Researcher: The surface this nanobody covers is a patch of helices and adjoining loops on a putative PIN family toxin from a Nevskia toxin-antitoxin system.

The target sequence is: MSALYVIDTNVVVSALLTANPDSPPVVILQRMLGGELRYLLSTDLLAEYRSVLLRPRLMRKHGLDETELDELLTEIAANGTHREPQSSPPSPDPNDAHLLALLDCEPRAVLVSGDELTLYAVTPRSRSMTPRELVEHLGANG

The starting nanobody is: QVQLQESGGGLVQPGGSLRLSCAASGTTSRLLWLGWYRQAPGKERELVASILLSGNPYYAESVEGRFTISRDNVKNTLYLQMNSLKPEDTAMYYCRDFTTNSWGQGTQVTVSS

Structure prediction before any mutation:
């Protein structure tokens, strides 16, 4: 079975702020938009992508307006595997509860995050990786 | 399917300038990341410059300060202004849409005295 990923919001944000096409977040988002990556979504995770990317500071940096952003998110949603967890395991940080819920409902899923604190707070390293680690895996499995 | 067509290449003397254009068509999707690559004979294709939909650019070290990437989102066109051209800039120049991993057919730039 090929791996199934949960892409943390910070990866999507980093990709939209980085023009270098070899940057791991850019490679990952390109794979998501191209349908070349298996990733999980929930309503809560997609709503978080939208909420964060609509923050005024970030809108000034990425340059997408709300319509353009919603078109991007529609494409992300179209290429993802959707799950709606019925319950969430306890979380030390309520802002991470939706990530834990996704990981709990799909035991083979692996969290991908550029934030070391999120990686350690949400799941053990056997179920998480950095964006660079994911890109290395994609190159090997090609 | 995105279709990309480059133009503006040619023969120019060292120190000269050229402006490359890349017209994009065949898509209703946003072109989030666009870029120019080049390939000299016997070498690997290399990034020259890229630009986000926002206009935020990225340049290879070898061209920074001499080349300017820009885009016109109304015309759906990517540009590369190349100033202070050197013989080592001689290459086939390709336009790329990173979102769909689509490439143009290339335009030749030759810098020779």
């Amino acid at each position: 079975m090929s791996a199934l990923y949960v892409i943390d919001t910070n990866v999507v944000v980093s990709a939209l702020l980085t023009a270098n096409p070899d940057s791991p977040p850019v490679v990952i988002l390109q794979r998501m938009l191209g349908g070349e990556l298996r990733y999980l979504l929930s309503t809560d995770l997609l709503a978080e992508y939208r909420s964060v990317l609509l923050r005024p500071r970030l809108m000034r940096k990425h340059g997408l307006d709300e319509t353009e952003l919603d078109e991007l998110l529609t494409e992300i949603a179209a290429n993802g595997t959707h799950r709606e967890p019925q319950s969430s395991p306890p979380s030390p940080d309520p802002n991470d509860a939706h990530l834990l819920a996704l990981l709990d409902c799909e035991p083979r899923a692996v969290l991908v995050s550029g934030d070391e604190l999120t990686l350690y707070a949400v799941t053990p390293r056997s179920r998480s990786m950095t964006p660079r680690e994911l890109v290395e895996h994609l190159g090997a499995n090609g | 399917q995105v279709q990309l067509q480059e133009s503006g290449g040619g023969l120019v003397q060292p120190g000269g300038s050229l402006r490359l254009s890349c017209a994009a068509s065949g898509t209703t999707s946003r072109l989030l990341w666009l870029g120019w690559y080049r390939q000299a004979p016997g070498k690997e294709r290399e990034l020259v410059a890229s630009i986000l939909l926002s206009g935020n650019p990225y340049y290879a070290e070898s061209v920074e300060g001499r080349f300017t990437i820009s885009r016109d989102n109304v015309k759906n066109t990517l540009y590369l202004q190349m100033n202070s051209l050197k013989p080592e800039d001689t290459a086939m120049y390709y336009c790329r849409d990173f979102t769909t991993n689509s490439w143009g057919q290339g335009t030749q730039v030759t810098v020779s005295s």

How do they meet?

Modeller: The structures and outcomes here are computed predictions, plausible but not verified by measurement. Numbering runs sequentially along each chain, without an antibody scheme.

In the binder's CDR1, W33 lies against the target's nonpolar A15, V26, L29 and L33, while R30 forms a salt bridge with target E68. Binder S50, L52 and Y58 in CDR2 follow the target from L17 to N20. Binder L47 and F98 meet target P21, and binder L32 and L53 meet target L64. Each trial builds on the best design so far, which we call the reference.

Researcher: Should the replacement S29F be considered a downgrade from the start?

Modeller: Yes, a large predicted downgrade. Binder S29, in CDR1, has no lasting contact with the target, and with phenylalanine there the nanobody cannot be placed reliably. The contacts do not explain why.

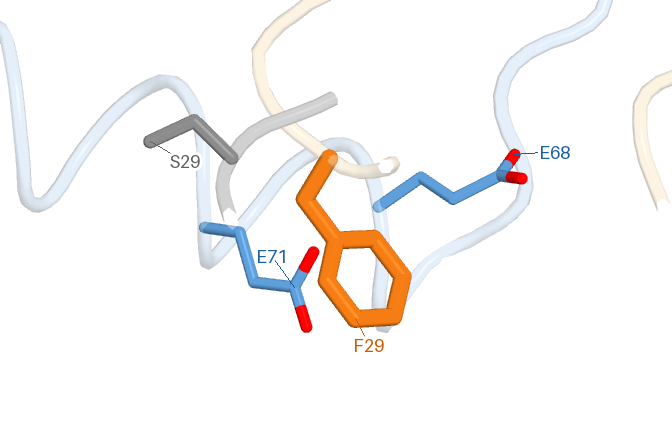
S29F is shown near target E68 and E71, with the old side chain gray, the new one orange and target residues blue. In every panel, a dashed line is a polar contact in that particular model; some don't hold up in repeat predictions, and the text doesn't count them.

Researcher: Does a variant with S29F, S54D and Y58R bind less or more avidly than the reference?

Modeller: Far less avidly, by prediction, and no dependable pose emerges. In CDR2, binder S54 only grazes target K61, H62 and G63, while binder Y58 rests on target A19 and N20. Both become charged, but S29F is damaging by itself, so their share of the loss is unknown.

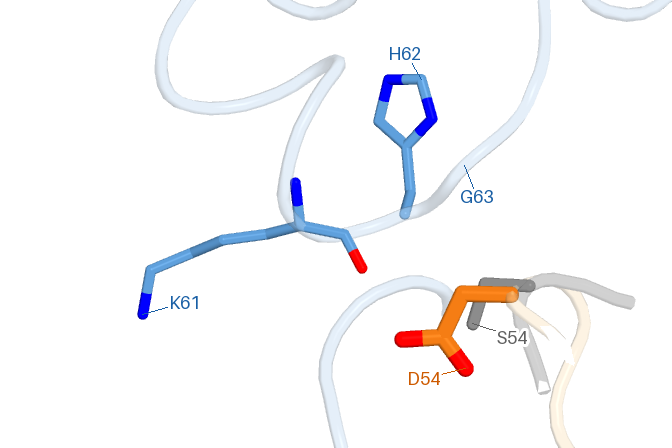
S54D is shown beside target K61, H62 and G63.

Researcher: After L52Y, R96P and T99A, how well does this binder bind?

Modeller: It is expected to bind much less well, with no settled placement. Binder L52 lies against target L17, T18 and A19. In CDR3, R96 brushes target P21 and T99 brushes target Q30 and L33. Tyrosine may be too bulky, or proline may distort the base of CDR3, but the trial cannot separate these effects.

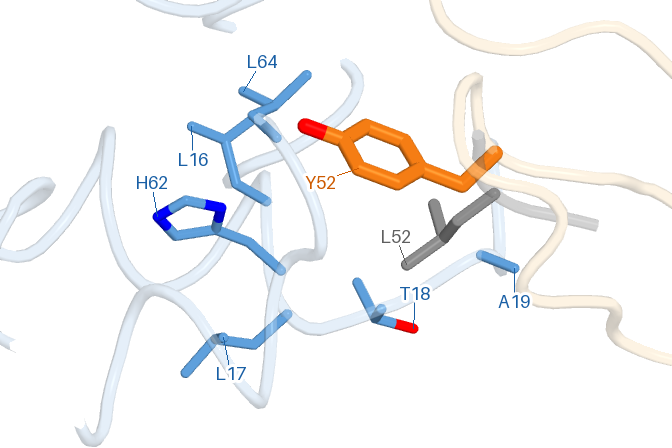
L52Y is shown with target L16 through A19, H62 and L64.

Researcher: Would a variant with S29F, R30K and L52V outcompete the reference?

Modeller: Yes, the prediction is that it would, and it becomes the reference. Binder F29 now rests against target E71, L72 and E75, where its ring can cover leucine and the carbon stems of the glutamates. Binder K30 gives up arginine's salt bridge to target E68. The smaller V52 keeps target T18 and A19 but leaves L17, and binder L32 gains contact with target L16.

No single replacement can take the credit. Since S29F alone does badly, its value appears to depend on one or both companions.

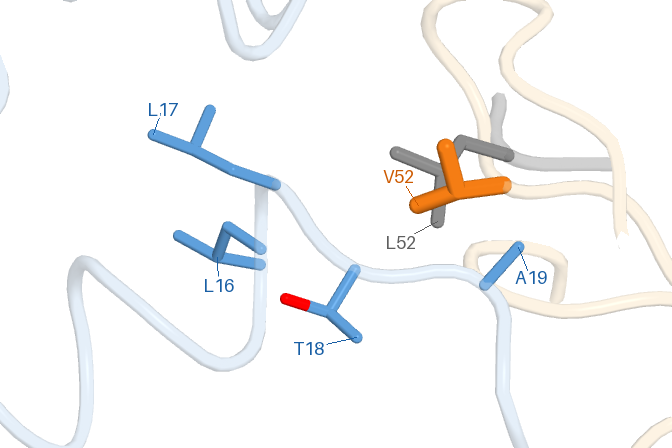
L52V is shown against target L16, L17, T18 and A19.

Researcher: How is binding affected by S54D alone?

Modeller: Very negatively, in the model. Binder S54 now hydrogen bonds to the backbone of target K61 and touches H62. With aspartate, the nanobody shifts, and D54 makes a backbone hydrogen bond with target E68, bringing like charges together. Binder K30 gains a salt bridge to target E75, but binder F29 loses that residue and binder W33 loses a hydrogen bond to target A15. Giving up the serine hydroxyl for an acid near an acidic helix is a plausible cause.

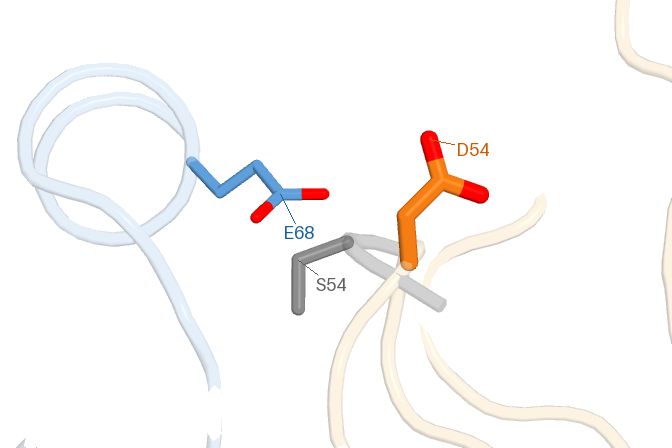
S54D is shown with target E68.

Researcher: Should V52N count as a downgrade?

Modeller: No, it is a predicted upgrade, and it is carried forward. Like valine, binder N52 sits against target T18 and A19, but it adds hydrogen bonds to the backbone of target L16 and L17. Exposed backbone offers polar partners even where the side chains are leucines, which probably explains why a compact amide suits this spot.

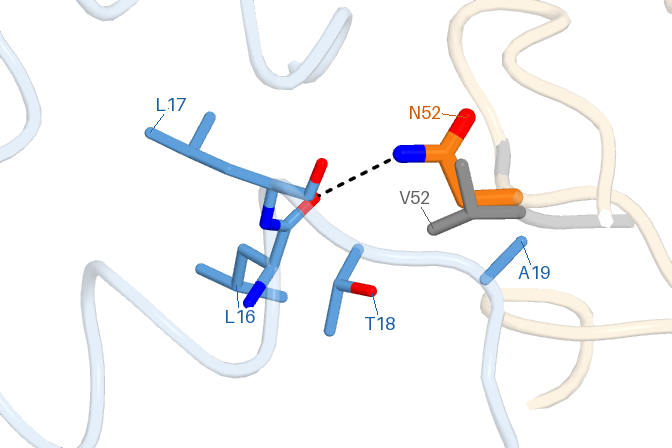
V52N is shown beside target L16, L17, T18 and A19.

Researcher: Does the W33I variant bind less or more avidly?

Modeller: Much less avidly, as modelled. Binder W33 covers target A15, V26 and L29 while hydrogen bonding to the backbone of A15 and T18. Isoleucine reaches only target A19 and V26, without those bonds. Despite some new contacts elsewhere, binder T28 also loses target E68, and binder F29 loses target E75. Being hydrophobic does not seem to be enough here.

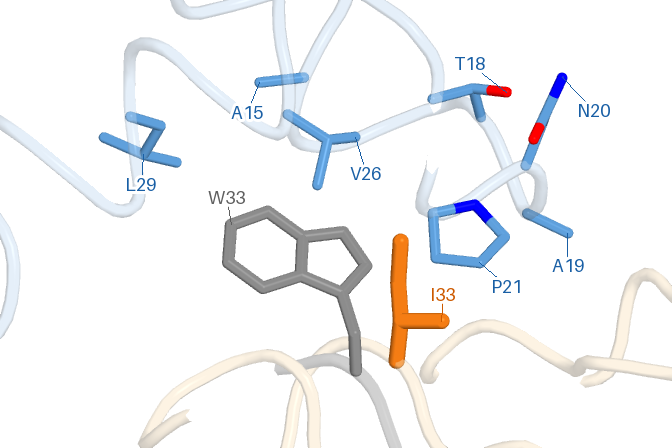
W33I is shown among target A15, T18, A19, V26 and L29.

Researcher: After Y58A, how well does it bind?

Modeller: Probably far less well, since the prediction no longer gives a trustworthy pose. Alanine removes the ring that binder Y58 lays over target A19 and N20. As this is the only replacement, it suggests that covering this loop helps position the nanobody.

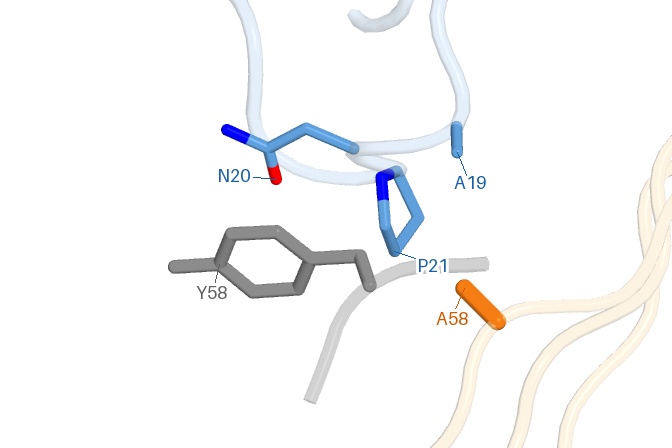
Y58A is shown next to target A19, N20 and P21.

Researcher: Would a variant with L32F, Y58D and T99V outcompete the reference?

Modeller: No, it is predicted to lose by a wide margin, and its placement is uncertain. In the reference, binder L32 touches target L16, binder T99 touches target L33, and binder Y58 covers target A19 and N20. Losing the tyrosine ring could be enough, given Y58A, so the other replacements cannot be judged individually.

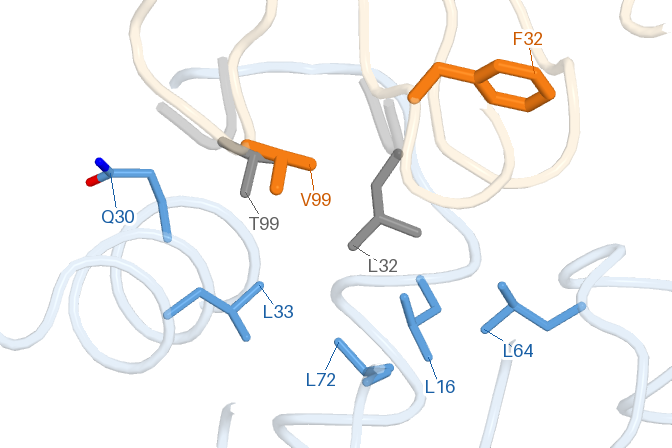
L32F and T99V are shown with target L16, Q30, L33, L64 and L72.

Researcher: How is binding affected by W33F?

Modeller: Negatively, with a large computed loss. Phenylalanine touches target A19, P21 and V26, but tryptophan's hydrogen bonds to target A15 and T18 disappear. The nanobody shifts, pulling binder T28 from target E68 and binder F29 from target L72. Together with W33I, this suggests that the site needs the indole's size, its NH donor, or both.

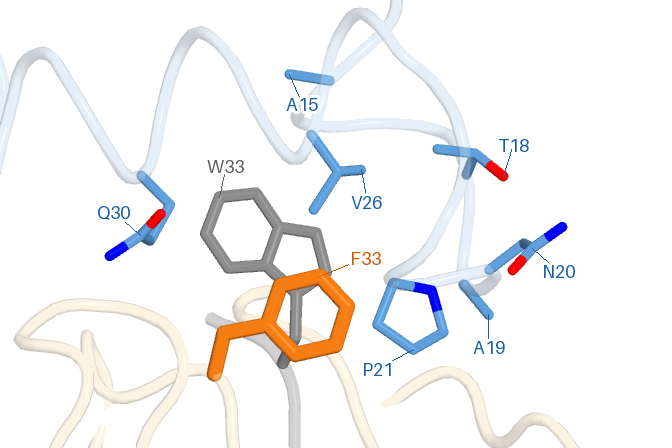
W33F is shown among target A15, T18, A19, P21 and V26.

Researcher: Is T99Q a downgrade from the reference?

Modeller: Yes, a severe one in the prediction. Binder T99 touches target L33, and the longer glutamine reaches target Q30 as well. The pose moves, giving binder K30 a salt bridge to target E71 but again separating binder T28 from target E68 and binder F29 from target L72. Extra reach in CDR3 may come at the expense of the fit of CDR1.

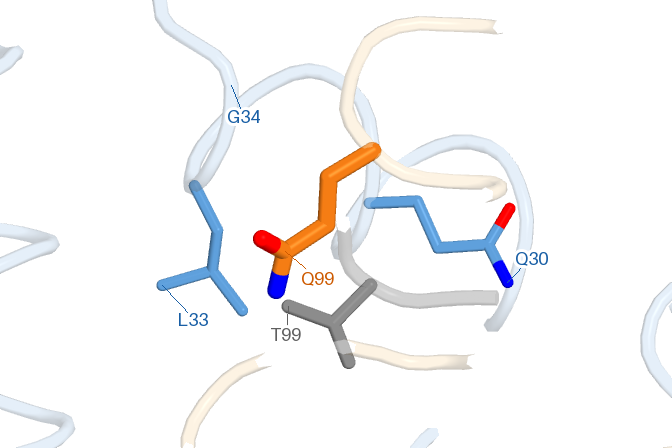
T99Q is shown near target Q30, L33 and G34.

Researcher: Does the N101T variant bind less or more avidly?

Modeller: About equally avidly, by prediction, so the reference keeps N101. That CDR3 asparagine has no persistent target contact, and threonine only skims target Q30. The position seems too peripheral for this replacement to matter.

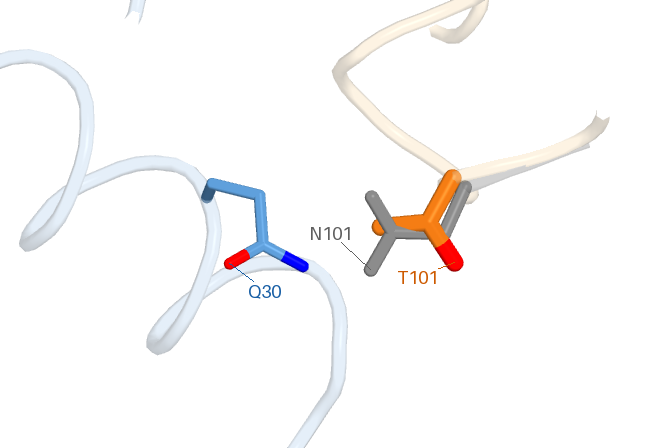
N101T is shown with target Q30.

Researcher: After F29S, L34M and N52L, how well does the nanobody bind?

Modeller: It is expected to bind far less well, and no convincing pose remains. Serine removes the binder's ring from target E71, L72 and E75, and a leucine side chain cannot make asparagine's hydrogen bonds to target L16 and L17. Binder L34 has no regular target contact, though methionine could alter the nanobody's own packing. Any of these may contribute.

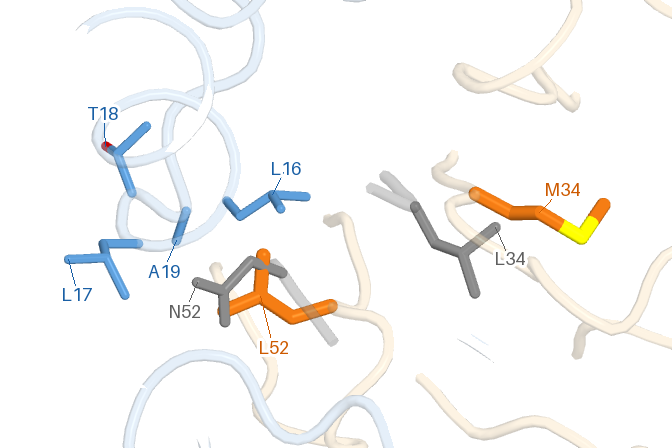
N52L and L34M are shown with target L16, L17, T18 and A19.

Researcher: Would the L31P variant outcompete the reference?

Modeller: Yes, plausibly it would, according to the model, and it becomes the reference. Neither leucine nor proline at this CDR1 position holds a contact with the target. Nearby, binder K30 gains a salt bridge to target E68 as binder T28 lets go of it, and binder N52 loses its hydrogen bond to target L17. Proline restricts the backbone and may favor a useful loop shape, but the contacts alone do not explain the gain.

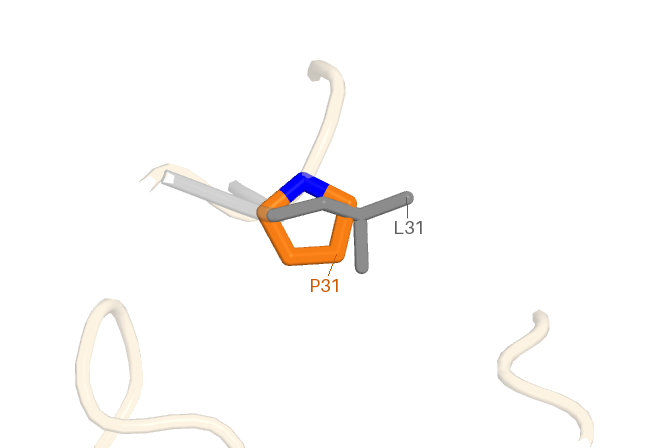
L31P is shown with no target residue close enough to draw.

Researcher: How is binding affected by S54D on this reference?

Modeller: Negatively, though the predicted loss is less severe than before. Binder D54 still touches target K61 but lacks serine's hydrogen bond to that backbone and its contact with target H62. Binder F98 also loses a backbone hydrogen bond to target Q30. Both trials of S54D alone break the bond to target K61, suggesting that the hydroxyl matters: it can donate a hydrogen bond, while a carboxylate cannot.

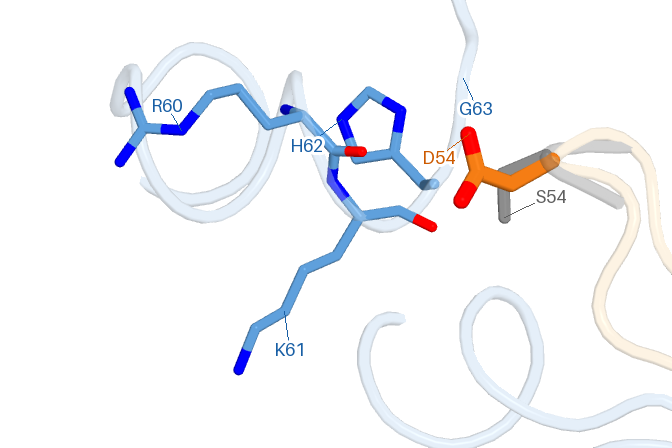
S54D is shown beside target R60, K61, H62 and G63.

Researcher: Should N52L, S54E and Y58R together be considered a downgrade?

Modeller: Yes, a large computed downgrade, with the nanobody in a different pose. Binder residue 52 leaves target L16 and A19 for L72, and binder residue 54 leaves target K61 and H62 for E68. Binder R58 hydrogen bonds to the backbone of target L16 and T18, where tyrosine covers A19 and N20. These contacts apparently fail to replace the old CDR2 arrangement, though no one replacement can be blamed.

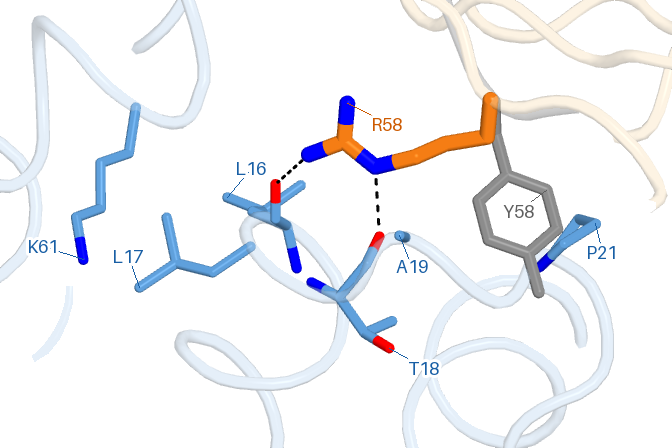
Y58R is shown with target L16 through A19, P21 and K61.

Researcher: Which design is best overall?

Modeller: The one carrying S29F, R30K, L31P and L52N, the last reached by way of valine. It is predicted to bind far better than the start, with a confidently modelled interface.

Its sequence is: QVQLQESGGGLVQPGGSLRLSCAASGTTFKPLWLGWYRQAPGKERELVASINLSGNPYYAESVEGRFTISRDNVKNTLYLQMNSLKPEDTAMYYCRDFTTNSWGQGTQVTVSS

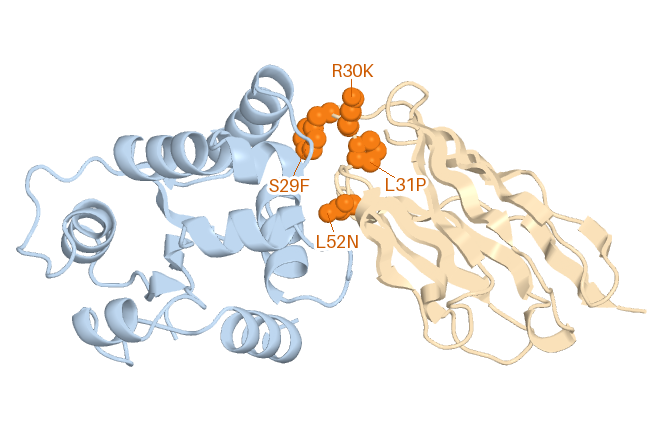
The whole final complex is shown with the target pale blue, the binder pale orange and the side chains that differ from the start as orange spheres.

Researcher: What does this target want from a binder?

Modeller: The predictions favor nonpolar cover combined with hydrogen bonds to the target's backbone. On the binder, that means tryptophan at 33 against target A15, T18, V26 and L29, a compact amide at 52 bonding to target L16, a small hydroxyl at 54 bonding to target K61, and tyrosine at 58 over target A19 and N20. Binder L47, S50, L53 and F98 also line the interface, though no trial varies them.

In CDR1, they favor F29 against the target helix bearing E75, but only alongside the replacements at binder positions 30 and 52. They also favor proline at 31, with binder K30 pairing with target E68 and binder L32 resting on target L16.

They disfavor smaller side chains at binder positions 33 and 58, an acid at 54 and the longer glutamine at 99. Replacements that move the nanobody out of its pose fare poorly here, even when they make new contacts.